The target was the methylated-DNA--[protein]-cysteine S-methyltransferase of Companilactobacillus.

Target sequence: MFTRIYYHIYSFKDHKYVVGATEKGLSFVGSRDQGLEEIRQFYSGAKLVDAEQMVNKYANQIGEYLEGERQEFTLKLDVSGTKFQESVWEQLKKIPYGKTNSYTEIAQAIGNPKAVRAVGSAIGKNPVLIVVPCHRVITKDQQLGNYRGGLAMKRELLTLEGAIDQ

Starting minibinder sequence: MSRRRRRRFALSEEQLDNIRNLDDFAHVHGMAMNNLEHAEGEDAEERYEFYRRGFRRFYRRKRDELDEEEREEFDELMESLAEVARERQ

Predicted complex (target, then binder):
């Protein structure tokens, strides 16, 4: 694999985020304060090039979202996975701001209601936090569960969106 | 040392101990699989043991709440993790 990933590290509020993209679109939005180790774990064969001019447009919308000024993104993505993984990630993007879905609801929506565990696994492999809103998936019993960005980040995003009261 | 390196992984031990049900486990398993798939050698072995031990703690906490099919699904996900670990060592 000879993919080139352009990235830059942005400060939003009191945290740093890696934002990465190819020439085709946004490919990575990282957990808070994880540096380059996290993106390397998603794109181990890629050449990482620090080039703010290539990613700034994505980071601007992410910053606006984190400030509560944006509820929807108009960003082109460049993510790849199995056909199944990509169908799950596309379904995540349809969850409205301020709403949540269960893992079972996602499995039903992609036409594979028996694949709840595979859906969960695909969600856990999401390379683009925030913009592909896996934080909006919670358990049937309304517990937050887990999140690559950590439960503190998940709770903050859901609170920002008014999806939970905490 | 291991606490500082684990901040660079998808999950901390505390996050593994907060897995509450099989749906959440599957999500966390996907994060672990991705993290493990990009490691090799001793690093892969260390990551595998970290995730395996956390997932076994989840199972001990919750096995009485899982039905037979769910227990089989847990076993399948654990075997897939072990398979990746073997491939990366």

All structures and binding effects described here were predicted by computer, not measured.

## Mutant 1: E37Q

The starting design served as the first reference. Its E37, on helix 3, formed a salt bridge with target K125. With the replacement E37Q, it was predicted to be a worse binder. No reliable pose emerged, but glutamine lacks glutamate's charge, so a weaker attraction to the lysine was a plausible cause.

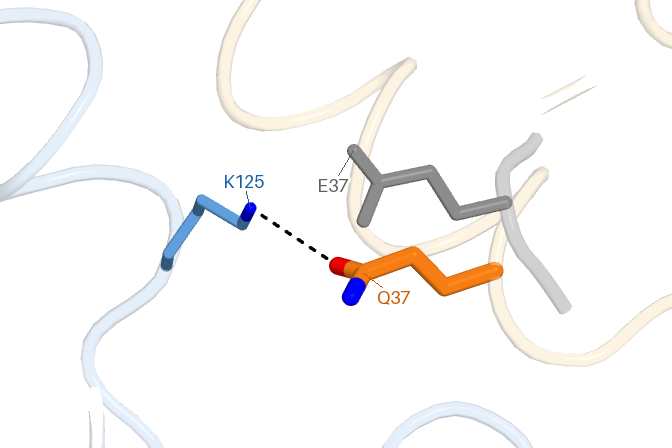
E37Q is shown near target K125, with the old side chain gray, the new one orange and target residues blue, as in all the close-ups. Here and below, any dashes link polar atoms that lie close in one sampled model; some don't hold up in repeat predictions, and the text doesn't count them.

## Mutant 2: A26Q

Binder A26, also on helix 3, lay against target R117 and G120 and shared a backbone hydrogen bond with S121. Under A26Q, the modelled interface became weaker. The binder's placement was uncertain. Backbones that approach so closely leave little room, and glutamine was probably too large.

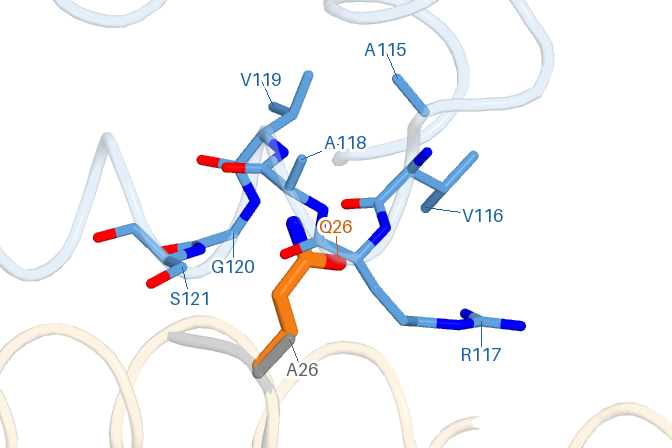
A26Q, laid onto the earlier design's pose, is shown with target residues A115 through S121.

## Mutant 3: R7N and E73T

Binder R7, on helix 1, only grazed target Q34, while E73, on helix 5, packed against target R117 and formed a salt bridge with it. The computed affinity of the R7N/E73T mutant was lower than the reference's. It had no dependable pose. Losing the charge pair seemed the likelier cause, though the replacements were not tested separately.

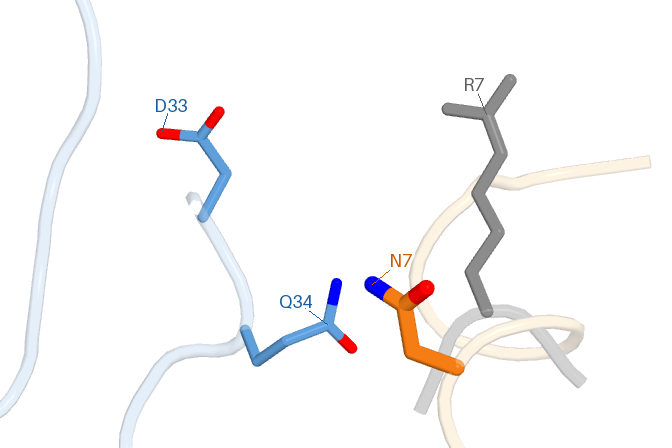
R7N is shown near target D33 and Q34.

## Mutant 4: A10L and L22M

The binder was altered by A10L, at a loop position with no lasting target contact, and L22M, where the helix 3 leucine rested on target R117. Its predicted grip tightened, and this mutant became the reference.

L10 now reached target F42 and R148, while M22 stayed on R117. Binder M31 gained contact with target N146 and binder H38 a hydrogen bond to S44, although A26 lost its links to G120 and S121. Leucine plausibly helped by covering an aromatic ring that alanine could not reach, but methionine may have contributed too.

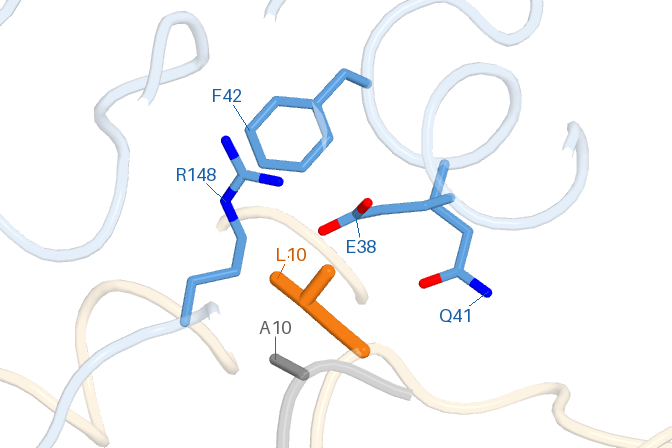
A10L is shown with target E38, Q41, F42 and R148.

## Mutant 5: L10Y and H27A

Binder L10 sat against target F42 and R148. H27, on helix 3, hydrogen-bonded to target Y103 and packed against it, G120 and I123. The L10Y/H27A mutant was predicted to bind much less strongly. Its pose was unresolved. Alanine could supply neither histidine's hydrogen bond nor its ring, and tyrosine may have crowded the leucine's site; either could have been responsible.

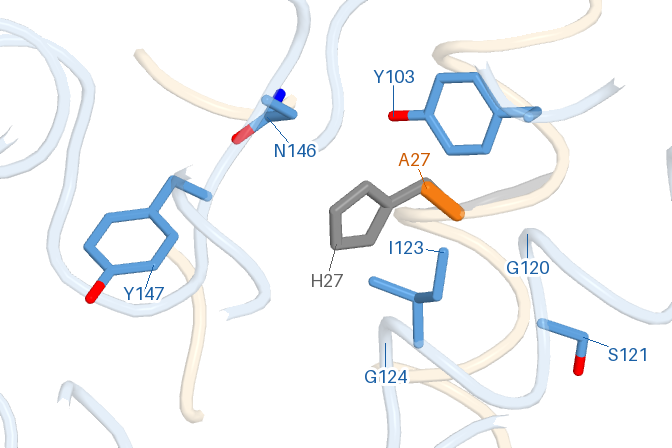
H27A, laid onto the earlier design's pose, is shown with target residues including Y103, G120 and I123.

## Mutant 6: Q15S and M22Y

Binder Q15, on helix 2, hydrogen-bonded through its backbone to target N146 and through its side chain to the backbone of Y147. Binder M22 leaned on target R117. The predicted affinity conferred by Q15S and M22Y trailed far behind the reference's. With no trustworthy pose, the cause stayed open: serine may have been too short to reach Y147, or tyrosine too bulky beside R117.

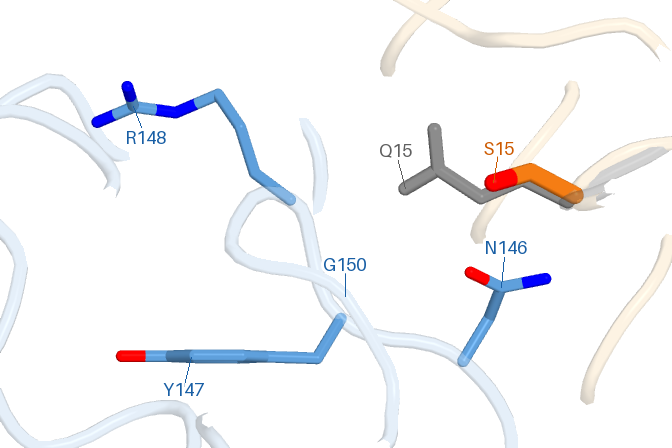
Q15S, laid onto the earlier design's pose, is shown with target N146, Y147, R148 and G150.

## Mutant 7: F9H

Binder F9, on helix 1, just brushed target Q41. In the model, the F9H mutant was about as good a binder as the reference, which was retained. Histidine touched Q41 just as lightly. Binder R8 picked up contact with target E37, and binder E73 lost its packing on R117. Position 9 appeared peripheral enough to accept a more polar ring.

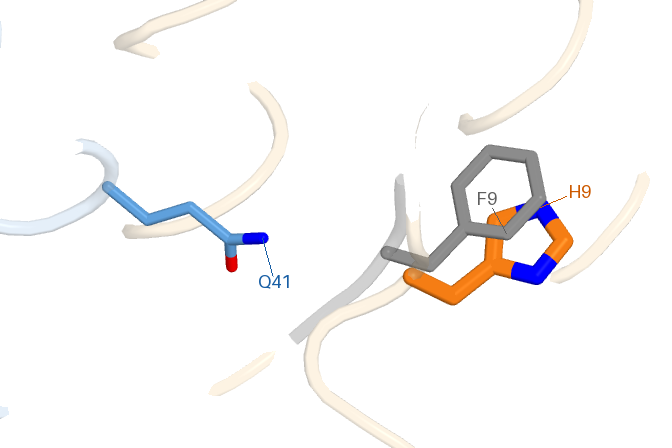
F9H is shown beside target Q41.

## Mutant 8: L10I

L10I replaced the binder leucine lying on target F42 and R148 with its isomer. The predicted interface became weaker, and no convincing pose was found. Isoleucine is about as hydrophobic as leucine but branches at the beta carbon, next to the backbone, so shape probably mattered here.

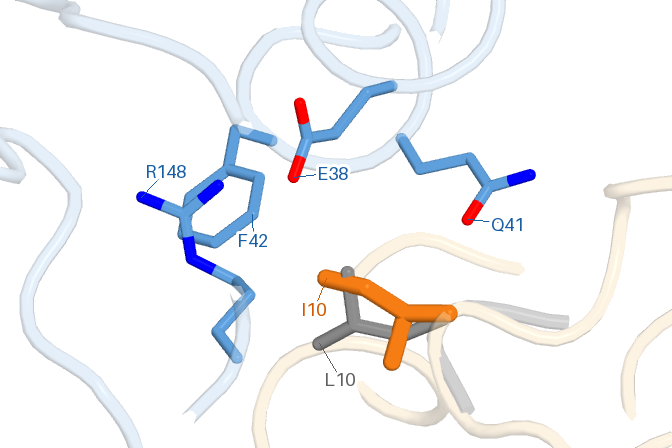
L10I is shown with target E38, Q41, F42 and R148.

## Mutant 9: R5N and M31F

Binder R5, on helix 1, had no persistent target contact, whereas M31, on helix 3, nestled among target G124, N146, Y147 and R148. The expected affinity of the R5N/M31F mutant was far lower than the reference's. It could not be placed reliably. A rigid ring may not have fitted where flexible methionine did, although an effect of R5N could not be excluded.

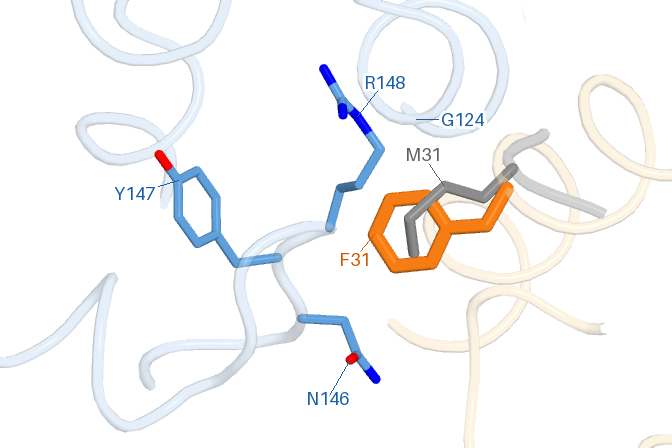
M31F is shown with target G124, N146, Y147 and R148.

## Mutant 10: L10V

The binder was altered by L10V, at the leucine touching target F42 and R148. Its modelled grip loosened greatly, and no clear pose remained. Valine is beta-branched like isoleucine, and also shorter. Together the two mutants suggested that the site favored leucine's reach, with the branch farther from the backbone.

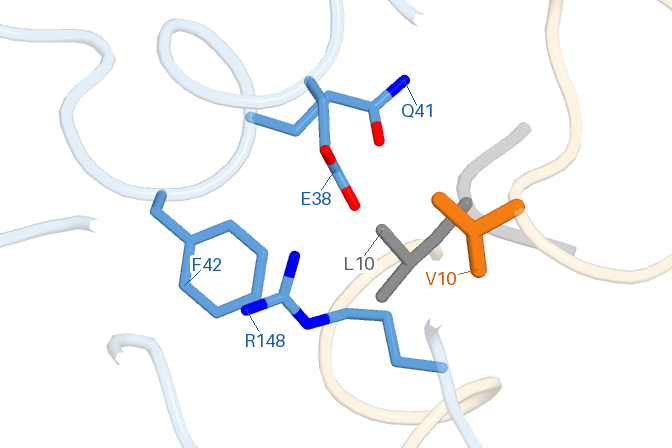
L10V is shown with target E38, Q41, F42 and R148.

## Mutant 11: N35Y

Binder N35, on helix 3, made a hydrogen bond to target Q41. The N35Y mutant was predicted to bind much more strongly and became the reference.

Tyrosine packed against Q41 in place of that bond, and binder E14 gained contact with target L151. A broad ring probably buried more surface than the small amide, whose hydrogen bond had to compete with water. Binder M31 lost contact with target N146, binder N34 left F42, and binder E37 lost its salt bridge to K125. That bridge was therefore dispensable in this design, despite the result for E37Q.

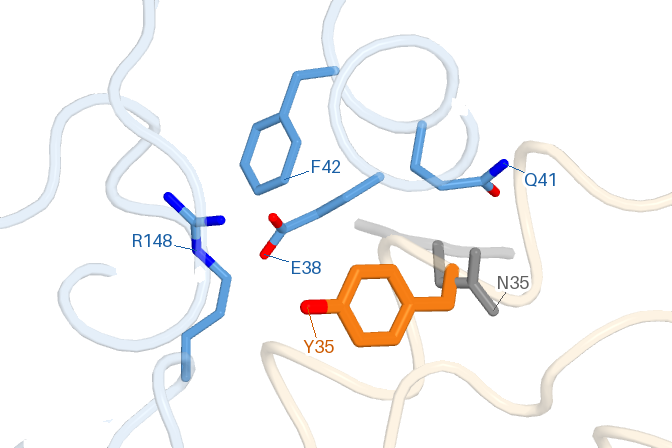
N35Y is shown with target E38, Q41, F42 and R148.

## Mutant 12: M22V and N34K

Binder M22 packed against target R117, and binder N34, on helix 3, lightly touched target Q41, F42 and K125. The computed affinity conferred by M22V and N34K fell far short of the reference's. The pose was uncertain. Valine is short and suits helices poorly, while the new lysine may have been repelled by K125; the two effects could not be separated.

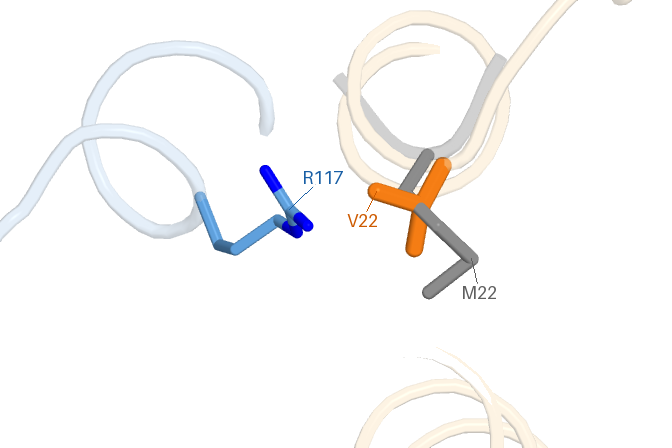
M22V, laid onto the earlier design's pose, is shown with target R117.

## Mutant 13: Q15D and V28Y

Binder Q15 hydrogen-bonded to target N146 and Y147, and V28, on helix 3, rested on N146. The Q15D/V28Y mutant was predicted to be a far worse binder than the reference.

The pose shifted, and neither new residue held a steady target contact. Binder D24 gained a hydrogen bond to target N146, and binder H27 met N146 and Y147, but binder E14 and N18 left L151 and D23 lost its packing on Y103. Aspartate's shorter reach, tyrosine's bulk or both may have unseated the binder from this target loop.

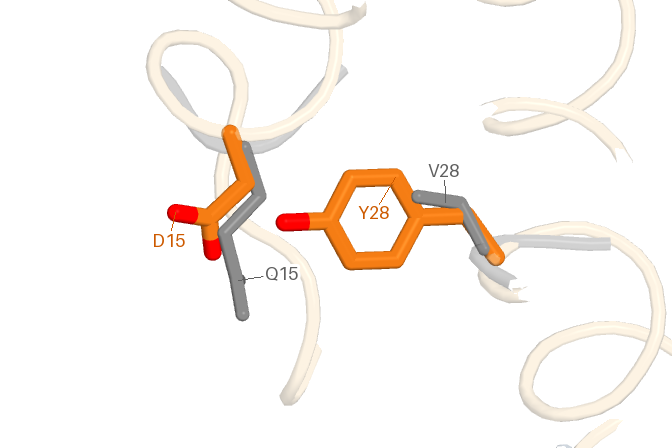
Q15D and V28Y are shown with the old binder laid onto the new pose, with no target residue close enough to be drawn.

## Mutant 14: H29W and M33A

Neither binder H29 nor M33, both on helix 3, had a sustained target contact. Under H29W and M33A, the predicted interface became stronger, and this mutant became the reference.

W29 packed against target S121, A33 skimmed K125, and binder N34 settled on K125. Binder E14 lost contact with target L151, and H38 its packing on S44. Tryptophan probably extended the buried surface, and alanine, one helical turn away, may have made room for it, though neither was tested alone.

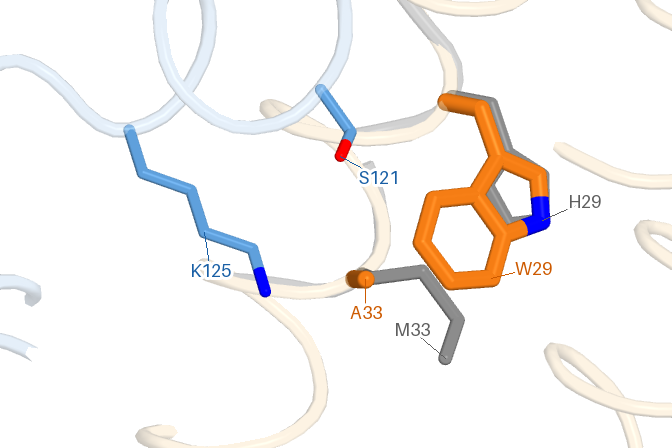
H29W and M33A are shown with target S121 and K125.

## Mutant 15: E73Q

Binder E73 packed against target R117 and formed a salt bridge with it. The predicted affinity of the E73Q mutant was lower, so the reference stood. Glutamine kept only a hydrogen bond to R117. Since its size is close to glutamate's, the charge probably mattered, which also fitted the earlier mutant containing E73T.

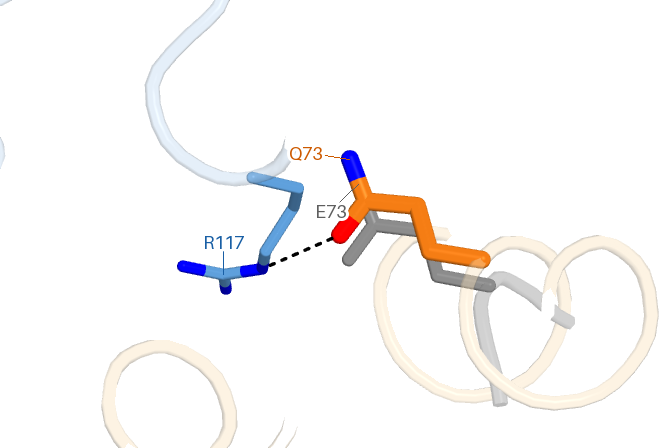
E73Q is shown beside target R117.

## The final design

The best design was mutant 14, carrying A10L, L22M, H29W, M33A and N35Y. It was predicted to bind far better than the start, with a confidently modelled interface.

Final sequence: MSRRRRRRFLLSEEQLDNIRNMDDFAHVWGMAANYLEHAEGEDAEERYEFYRRGFRRFYRRKRDELDEEEREEFDELMESLAEVARERQ

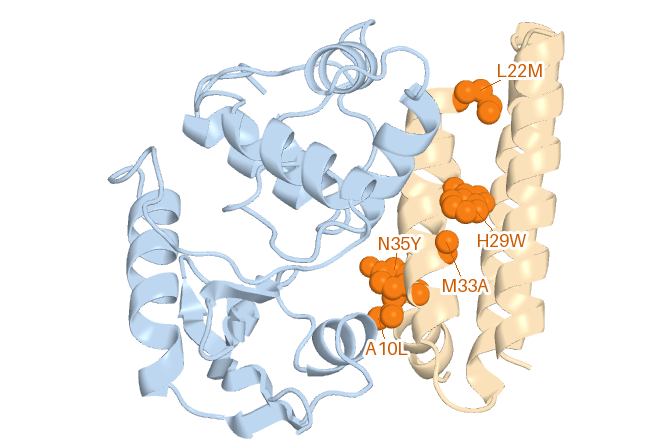
The final complex is shown with the target pale blue, the binder pale orange and the side chains that differ from the start as orange spheres.

## What this target wants

The predictions favored a binder whose helix 3 carried most of the interface, supported by acidic side chains around target R117. Binder D23, E70 and E73 all formed salt bridges with that arginine, and removing the charge at 73 was unfavorable. Nearby, the favored designs had leucine or methionine at binder position 22, a small alanine at 26, and a histidine at 27 to hydrogen-bond to target Y103.

Along the target loop from G145 to R148, they kept binder Q15 and D24 for hydrogen bonds, a compact V28 and a flexible M31. Around target Q41 and F42, the predictions favored tyrosine at binder position 35, the clearest single gain, and leucine at 10, which lay on Q41 in the final model. Tryptophan at 29, against target S121, was favored together with alanine at 33.

The predictions argued against beta-branched residues at binder position 10, a long side chain at 26, and neutral replacements at 73 or, in the starting design, 37. On the weaker evidence of paired replacements, they also discouraged aromatic rings at 22, 28 and 31, shorter side chains at 15, 22 and 27, and lysine at 34. Added bulk appeared to pay only where the target left room for it.